A phenylalanine on a helix of the target lies among the aromatic and aliphatic side chains of this binding site, next to a strand and its adjoining loop. The target is a polymerase beta nucleotidyltransferase domain-containing protein from Runella, possibly just one domain of it, and the binder is a nanobody. All structures and binding effects here are computed predictions, not laboratory measurements.

Target sequence: MQSLTTIIQYLENSLFFQTYNLEKIGIFGSVAREEDANDLDLLIDGDPSDFKKWIQFKEKIEADLAIKVDIMFEKYADPIILYRAKKDLIYATRH

Starting nanobody: EVQLVESGGGLVQTGDSLRLSCAASGSIGRIDYMAWFRQAPGKQRELVARVSSSGSTTYADFAKVRFTISRDTAKQTVYLQMSSLRPEDTAVYYCAVLTGGFLYWGQGTQVTVSS

The two are predicted to dock like this:
Amino acid sequence: MQSLTTIIQYLENSLFFQTYNLEKIGIFGSVAREEDANDLDLLIDGDPSDFKKWIQFKEKIEADLAIKVDIMFEKYADPIILYRAKKDLIYATRH
Amino acid sequence: EVQLVESGGGLVQTGDSLRLSCAASGSIGRIDYMAWFRQAPGKQRELVARVSSSGSTTYADFAKVRFTISRDTAKQTVYLQMSSLRPEDTAVYYCAVLTGGFLYWGQGTQVTVSS
């Protein structure tokens, strides 16, 4: 399992922010708590209607980090799940 | 966890019709969108059609005349009716679902159109 620090560095050193027009990518769940994790949970403030874009985004990260990626879109998130996610939330940011 | 199972693919001839189905199961919250994508060998994955919770549809240009997306809310199933199939429609067809804020997609079903 990649460490939280490694995952942040990967995201911030990649072209994801430019390619996907993002300012930040939220990390939550077990990875953000630095626990053993079966998946990488990401919080995105973006438009989910462009499914092609987000499938490519998810698959690139899965290939590079060898981990299942789940993407949660903030605007459509279940309020209870979003509340719990925000307790752990750590951001990779555009520089 | 949501599972998506696509079915209905197969080998057909140019001009034939097929209906693809995608059944969603598991811990399904509100479904905001369901969609079909396809990926031909060596090509990027592309949208075929999308339907929102309100019933609004969006089609790729290649699909808007020949394909129809529909959903059965009671069965949590989305369909893609494909007509006048052409060899260039040969691809793996995937369904995708946005539910509970999360995006899921299935393993795909192969459609092969021979000349």

Numbering is sequential along each chain and follows no antibody scheme. That phenylalanine is the target's F51, and the starting nanobody meets it with Y33, A35, F37, A96, L98 and L103. Binder CDR3 also runs along the target's D70 to F73 strand. Each mutant is built on the incumbent, the best design so far, and compared with it.

## Mutant 1: positions 33 and 50

Y33->F in CDR1 with R50->K in CDR2 comes out ahead in the prediction. Binder Y33 packs against target F51 and Y76 and hydrogen bonds to Y76; F33, lacking the hydroxyl, rests on P48 and F51. Binder R50 lies against target S49 and bonds to its backbone, whereas K50 only grazes it.

Elsewhere, binder G100 gains a backbone hydrogen bond with target D78, while binder F37 loses target K52 and binder L98 loses F51 and F73. The original polar contacts appear dispensable, though neither mutation can be credited alone. Both are carried forward.

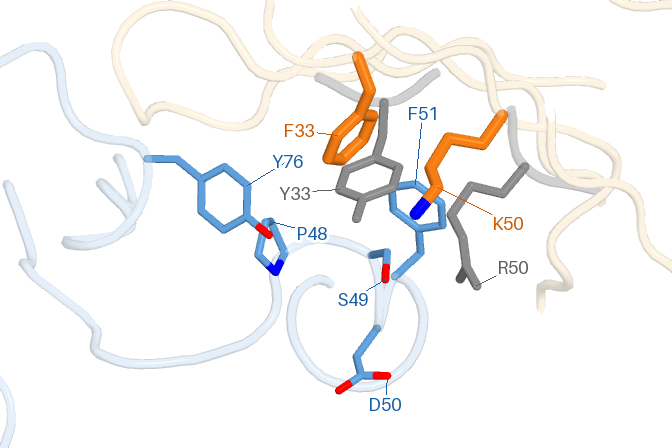
Y33->F and R50->K beside target P48, S49, F51 and Y76, with old side chains gray, new ones orange and target residues blue. The close-ups each come from a single predicted structure, whose polar contacts are dashed; the discussion ignores those that don't recur across predictions.

## Mutant 2: positions 35 and 101

With A35->F in CDR1 and G101->I in CDR3, predicted affinity is far lower. In the incumbent, A35 touches target F51, and G101 makes backbone hydrogen bonds with target F73 and Y76. The mutant cannot be placed reliably, so its contacts are unknown. Either larger side chain could crowd the interface, and neither is kept.

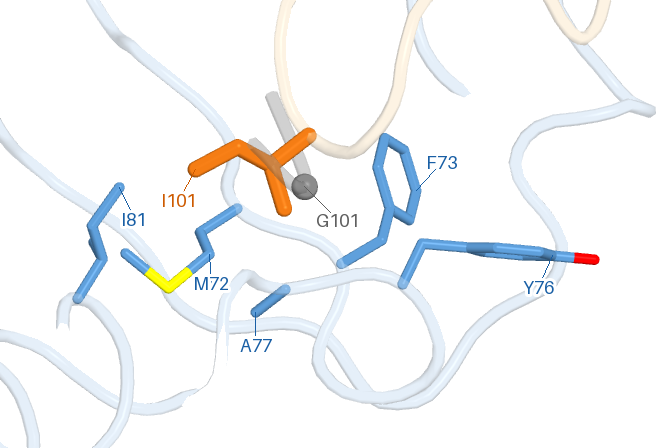
G101->I near target M72, F73, Y76, A77 and I81.

## Mutant 3: positions 100 and 101

The CDR3 pair G100->M and G101->T is predicted to be strongly deleterious. These glycines hold the loop to the target through their backbones, G100 at D78 and G101 at F73 and Y76, and no trustworthy complex emerges without them. Glycine allows close approaches and backbone angles that other residues resist, which may matter at either position.

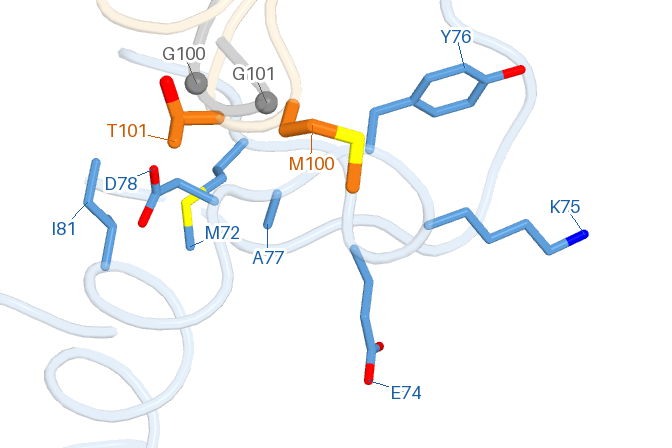
G100->M and G101->T laid onto the incumbent's pose, near target M72, Y76, A77 and D78.

## Mutant 4: position 101

G101->S alone falls far behind in the prediction. The incumbent's backbone pairing with target F73 and Y76 gives way to an uncertain binding mode. Since serine is small, the inference is that this position has almost no room for a side chain, or needs a conformation peculiar to glycine.

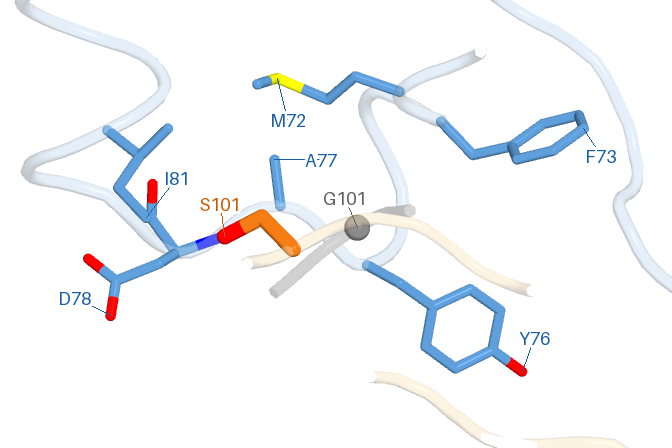
G101->S near target M72, F73, Y76 and A77.

## Mutant 5: positions 98 and 103

For L98->I with L103->V, both in CDR3, predicted affinity drops sharply. Binder L98 rests on target P48 and Y76, and binder L103 on F51 and F73; the mutant has no dependable pose. Both replacements are hydrophobic but branch next to the backbone, so shape or reach may matter at one or both sites.

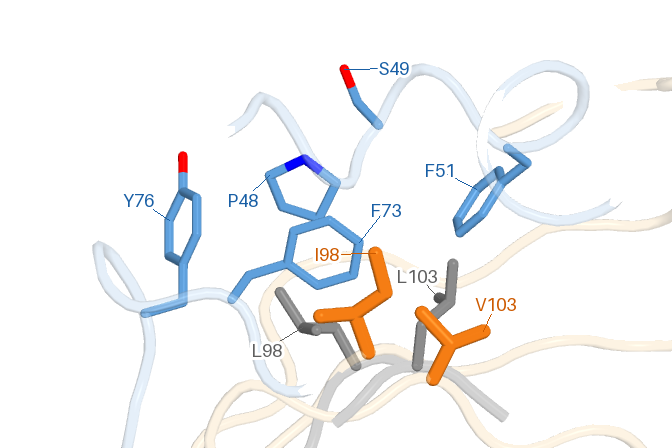
L98->I and L103->V near target P48, F51, F73 and Y76.

## Mutant 6: positions 98 and 102

L98->H together with F102->L in CDR3 comes out far behind in the prediction. Histidine brings a polar ring to the position facing target P48 and Y76. Leucine removes the aromatic ring that covers target F28, D70, I71 and M72. Either could be costly, and the modelled complex is too uncertain to tell which.

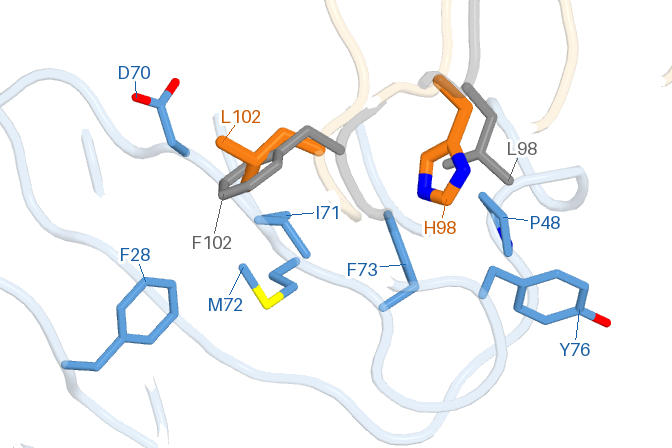
L98->H and F102->L near target F28, P48, D70, I71, M72 and Y76.

## Mutant 7: position 98

On its own, L98->F is predicted to be deleterious. Leucine sits against target P48 and Y76, but the phenylalanine mutant finds no convincing placement. A rigid, wider ring may fit this spot less well, which suggests that hydrophobicity alone is not enough.

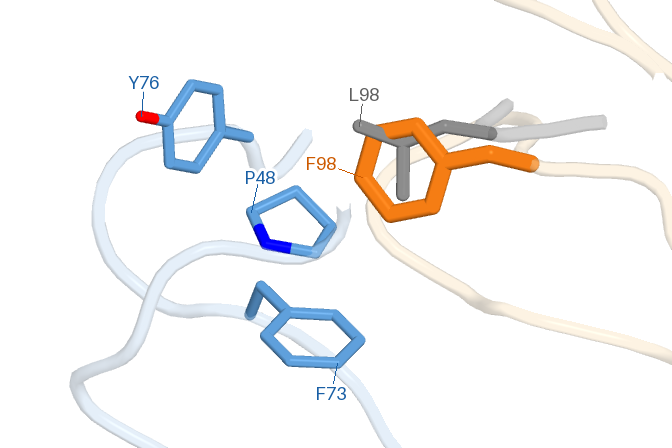
L98->F near target P48, F73 and Y76.

## Mutant 8: positions 100 and 101

Predicted affinity is much lower with G100->I and G101->L. Bulky aliphatic residues replace the glycines that bond to the backbone of target D78, F73 and Y76, and the binder's position becomes unclear. Mutant 4 shows that changing G101 can be enough for such a loss, so this says little about position 100.

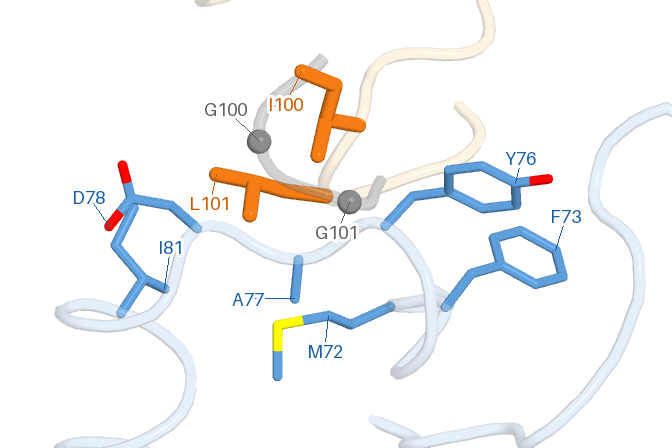
G100->I and G101->L near target F73, Y76, D78 and I81.

## Mutant 9: position 101

G101->F is strongly deleterious in the prediction. An aromatic ring might seem a natural partner for target F73 and Y76, but the incumbent engages them here through backbone atoms. No credible pose results, consistent with a side chain obstructing that close approach.

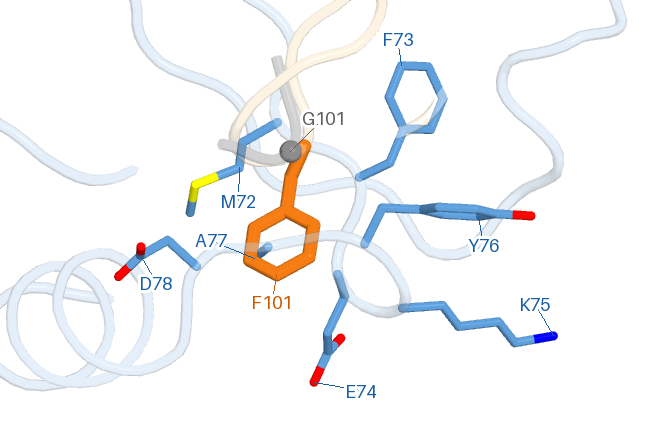
G101->F laid onto the incumbent's pose, near target M72, F73, Y76 and D78.

## Mutant 10: position 100

G100->S is predicted to be beneficial. Serine keeps the glycine's backbone hydrogen bond with target D78 and adds no new contact, so the contacts do not explain the gain. It may steady the loop by restricting its motion. S100 joins the incumbent.

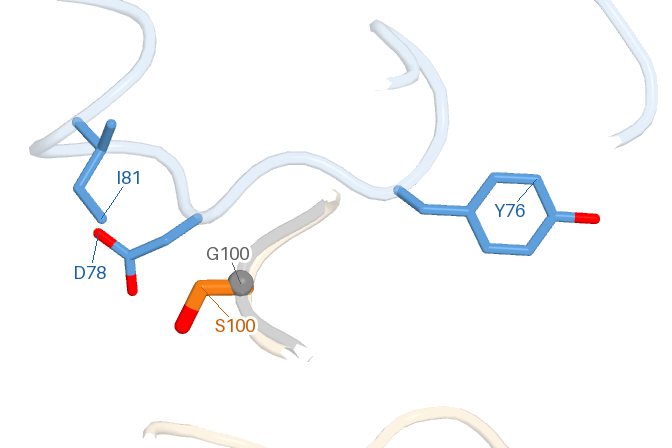
G100->S near target Y76, D78 and I81.

## Mutant 11: positions 33 and 102

Combining F33->Q with F102->W leaves predicted affinity far lower. Binder F33, which in the incumbent covers target P48, S49 and F51, becomes a glutamine touching only F51. W102 meets the same target residues as F102: F28, D70, I71 and M72. Binder L47 loses target F51, while binder F37 regains K52 and L98 regains F51.

Lost nonpolar cover around P48 is a plausible cause, but tryptophan could also fit poorly despite keeping its partners. The incumbent stays.

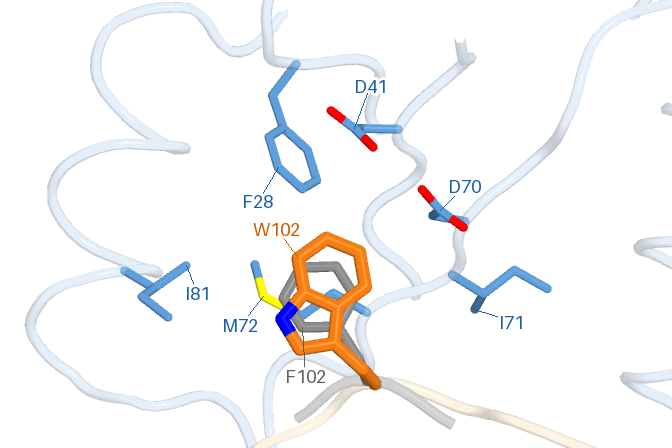
F102->W near target F28, D70, I71, M72 and I81.

## Mutant 12: positions 35 and 96

A35->M in CDR1 with A96->L in CDR3 comes out far ahead in the prediction. Binder A35 touches target F51 and A96 barely reaches it; M35 and L96 both pack against the ring. Binder F33 and L103 give up their contacts with F51, binder R45 gains target K52, and binder E1 comes near the like-charged target D39.

The longer nonpolar side chains probably fill space that the alanines leave empty around F51. Their individual shares are unknown, and both are carried forward.

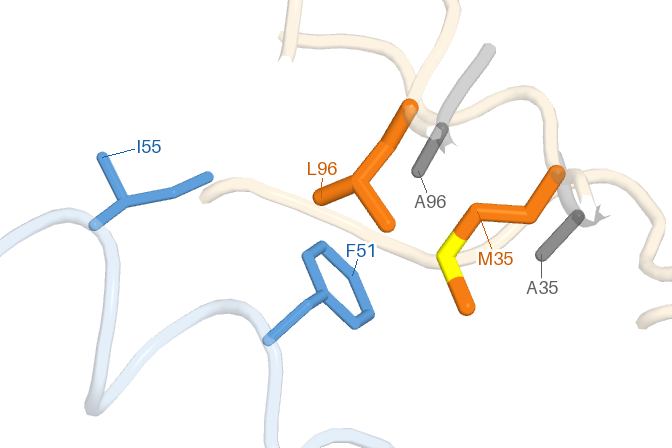
A35->M and A96->L beside target F51 and I55.

## Mutant 13: position 102

Predicted affinity is lower for F102->I. The incumbent's phenylalanine spans target F28, D70, I71, M72 and I81, whereas isoleucine retains only M72. Binder S100 also loses its backbone hydrogen bond with target D78. The ring's reach appears to fill this patch and may help seat the neighboring loop, so F102 stays.

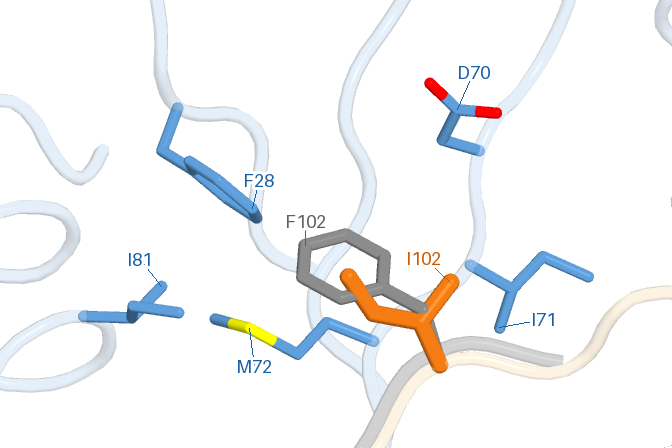
F102->I near target F28, D70, I71, M72 and I81.

## Mutant 14: position 101

G101->E trails the incumbent by a wide margin in the prediction. Glutamate adds bulk and charge where glycine pairs with the backbone of target F73 and Y76, and no reliable pose is found. Nearby target D78 could repel it, but uncharged replacements also lose heavily, so the loss of glycine is the simpler explanation.

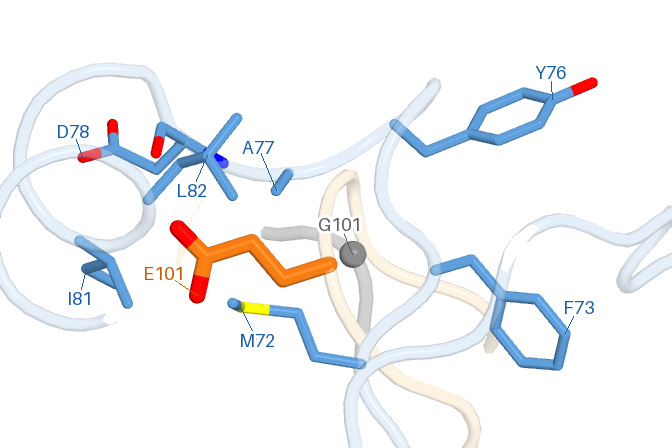
G101->E laid onto the incumbent's pose, near target F73, Y76, D78 and I81.

## Mutant 15: position 101

With G101->M, the design is again far behind in the prediction. This mutant does have a pose: M101 packs against target I81, but the backbone bonds to F73 and Y76 are gone, and binder F102 loses I81. Binder R45 gains a backbone hydrogen bond to target K52, binder L96 reaches I55, and binder E1 moves away from the like-charged D70. These changes apparently cannot make up for the lost backbone pairing.

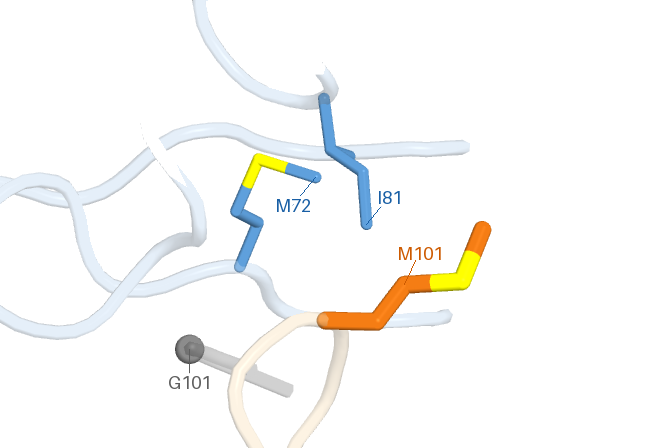
G101->M near target M72 and I81, with the incumbent laid onto the new pose.

## Mutant 16: positions 50 and 101

K50->N paired with G101->F is predicted to be highly deleterious. Binder K50 only brushes target S49, while G101 bonds to F73 and Y76; the mutant's contacts cannot be established. G101->F alone causes a large predicted loss in mutant 9, so the effect of asparagine remains unknown.

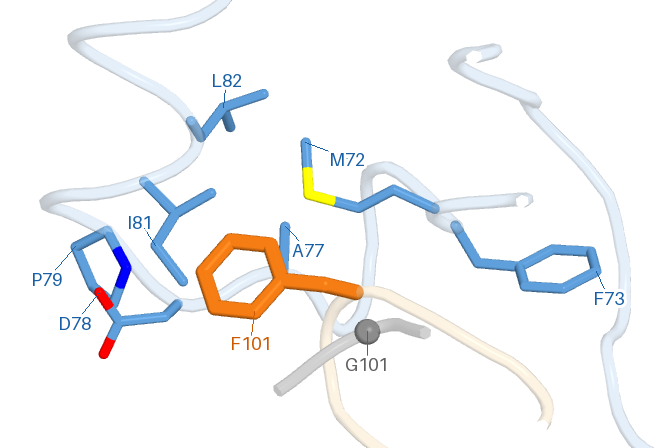
G101->F laid onto the incumbent's pose, near target M72, F73, D78 and I81.

## Mutant 17: positions 100 and 104

S100->T with Y104->L in CDR3 is predicted to be neutral. T100 preserves the backbone bond with target D78 and also packs against that residue. Binder Y104 scarcely reaches target D70, and L104 makes no lasting contact. Both positions seem to allow some variation, although opposing effects could cancel. The incumbent is retained.

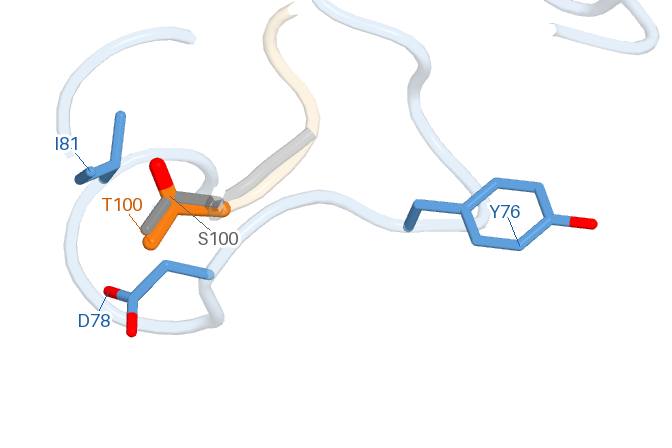
S100->T near target Y76, D78 and I81.

## The resulting design

The best design is mutant 12, carrying Y33->F, A35->M, R50->K, A96->L and G100->S. It comes out far ahead of the starting nanobody in the prediction, and its interface is modelled with confidence.

Final nanobody: EVQLVESGGGLVQTGDSLRLSCAASGSIGRIDFMMWFRQAPGKQRELVAKVSSSGSTTYADFAKVRFTISRDTAKQTVYLQMSSLRPEDTAVYYCLVLTSGFLYWGQGTQVTVSS

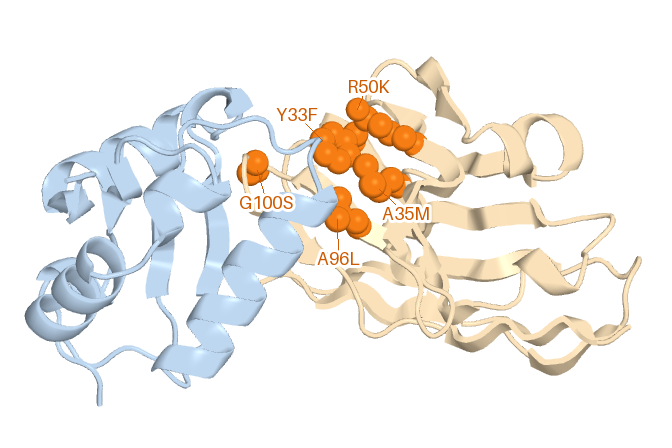
The final complex, with the target pale blue, the binder pale orange and side chains that differ from the start as orange spheres.

## What this target wants

The predictions favor close nonpolar packing around target F51, supplied by binder M35 and L96 alongside framework F37 and L47. Next to it, binder F33 covers target P48 and S49, and L98 fits against P48 and Y76. Binder W105 rests on target I55 and K58, and salt bridges join binder R45 to target E59 and binder E1 to K68; these framework positions are untested.

Along the target's strand and loop, the predictions favor backbone pairing: binder L103 with I71, G101 with F73 and Y76, and S100 with D78. Position 101 needs glycine, position 100 suits serine and appears to accept threonine, and position 102 does best with phenylalanine reaching across target F28, M72 and I81.

Above all, the predictions argue against any side chain at 101, and also against phenylalanine at 98 and isoleucine at 102. A35->F, F33->Q, L98->I, L98->H, F102->L, F102->W and L103->V appear only in losing pairs, so they deserve caution, with their individual effects unresolved.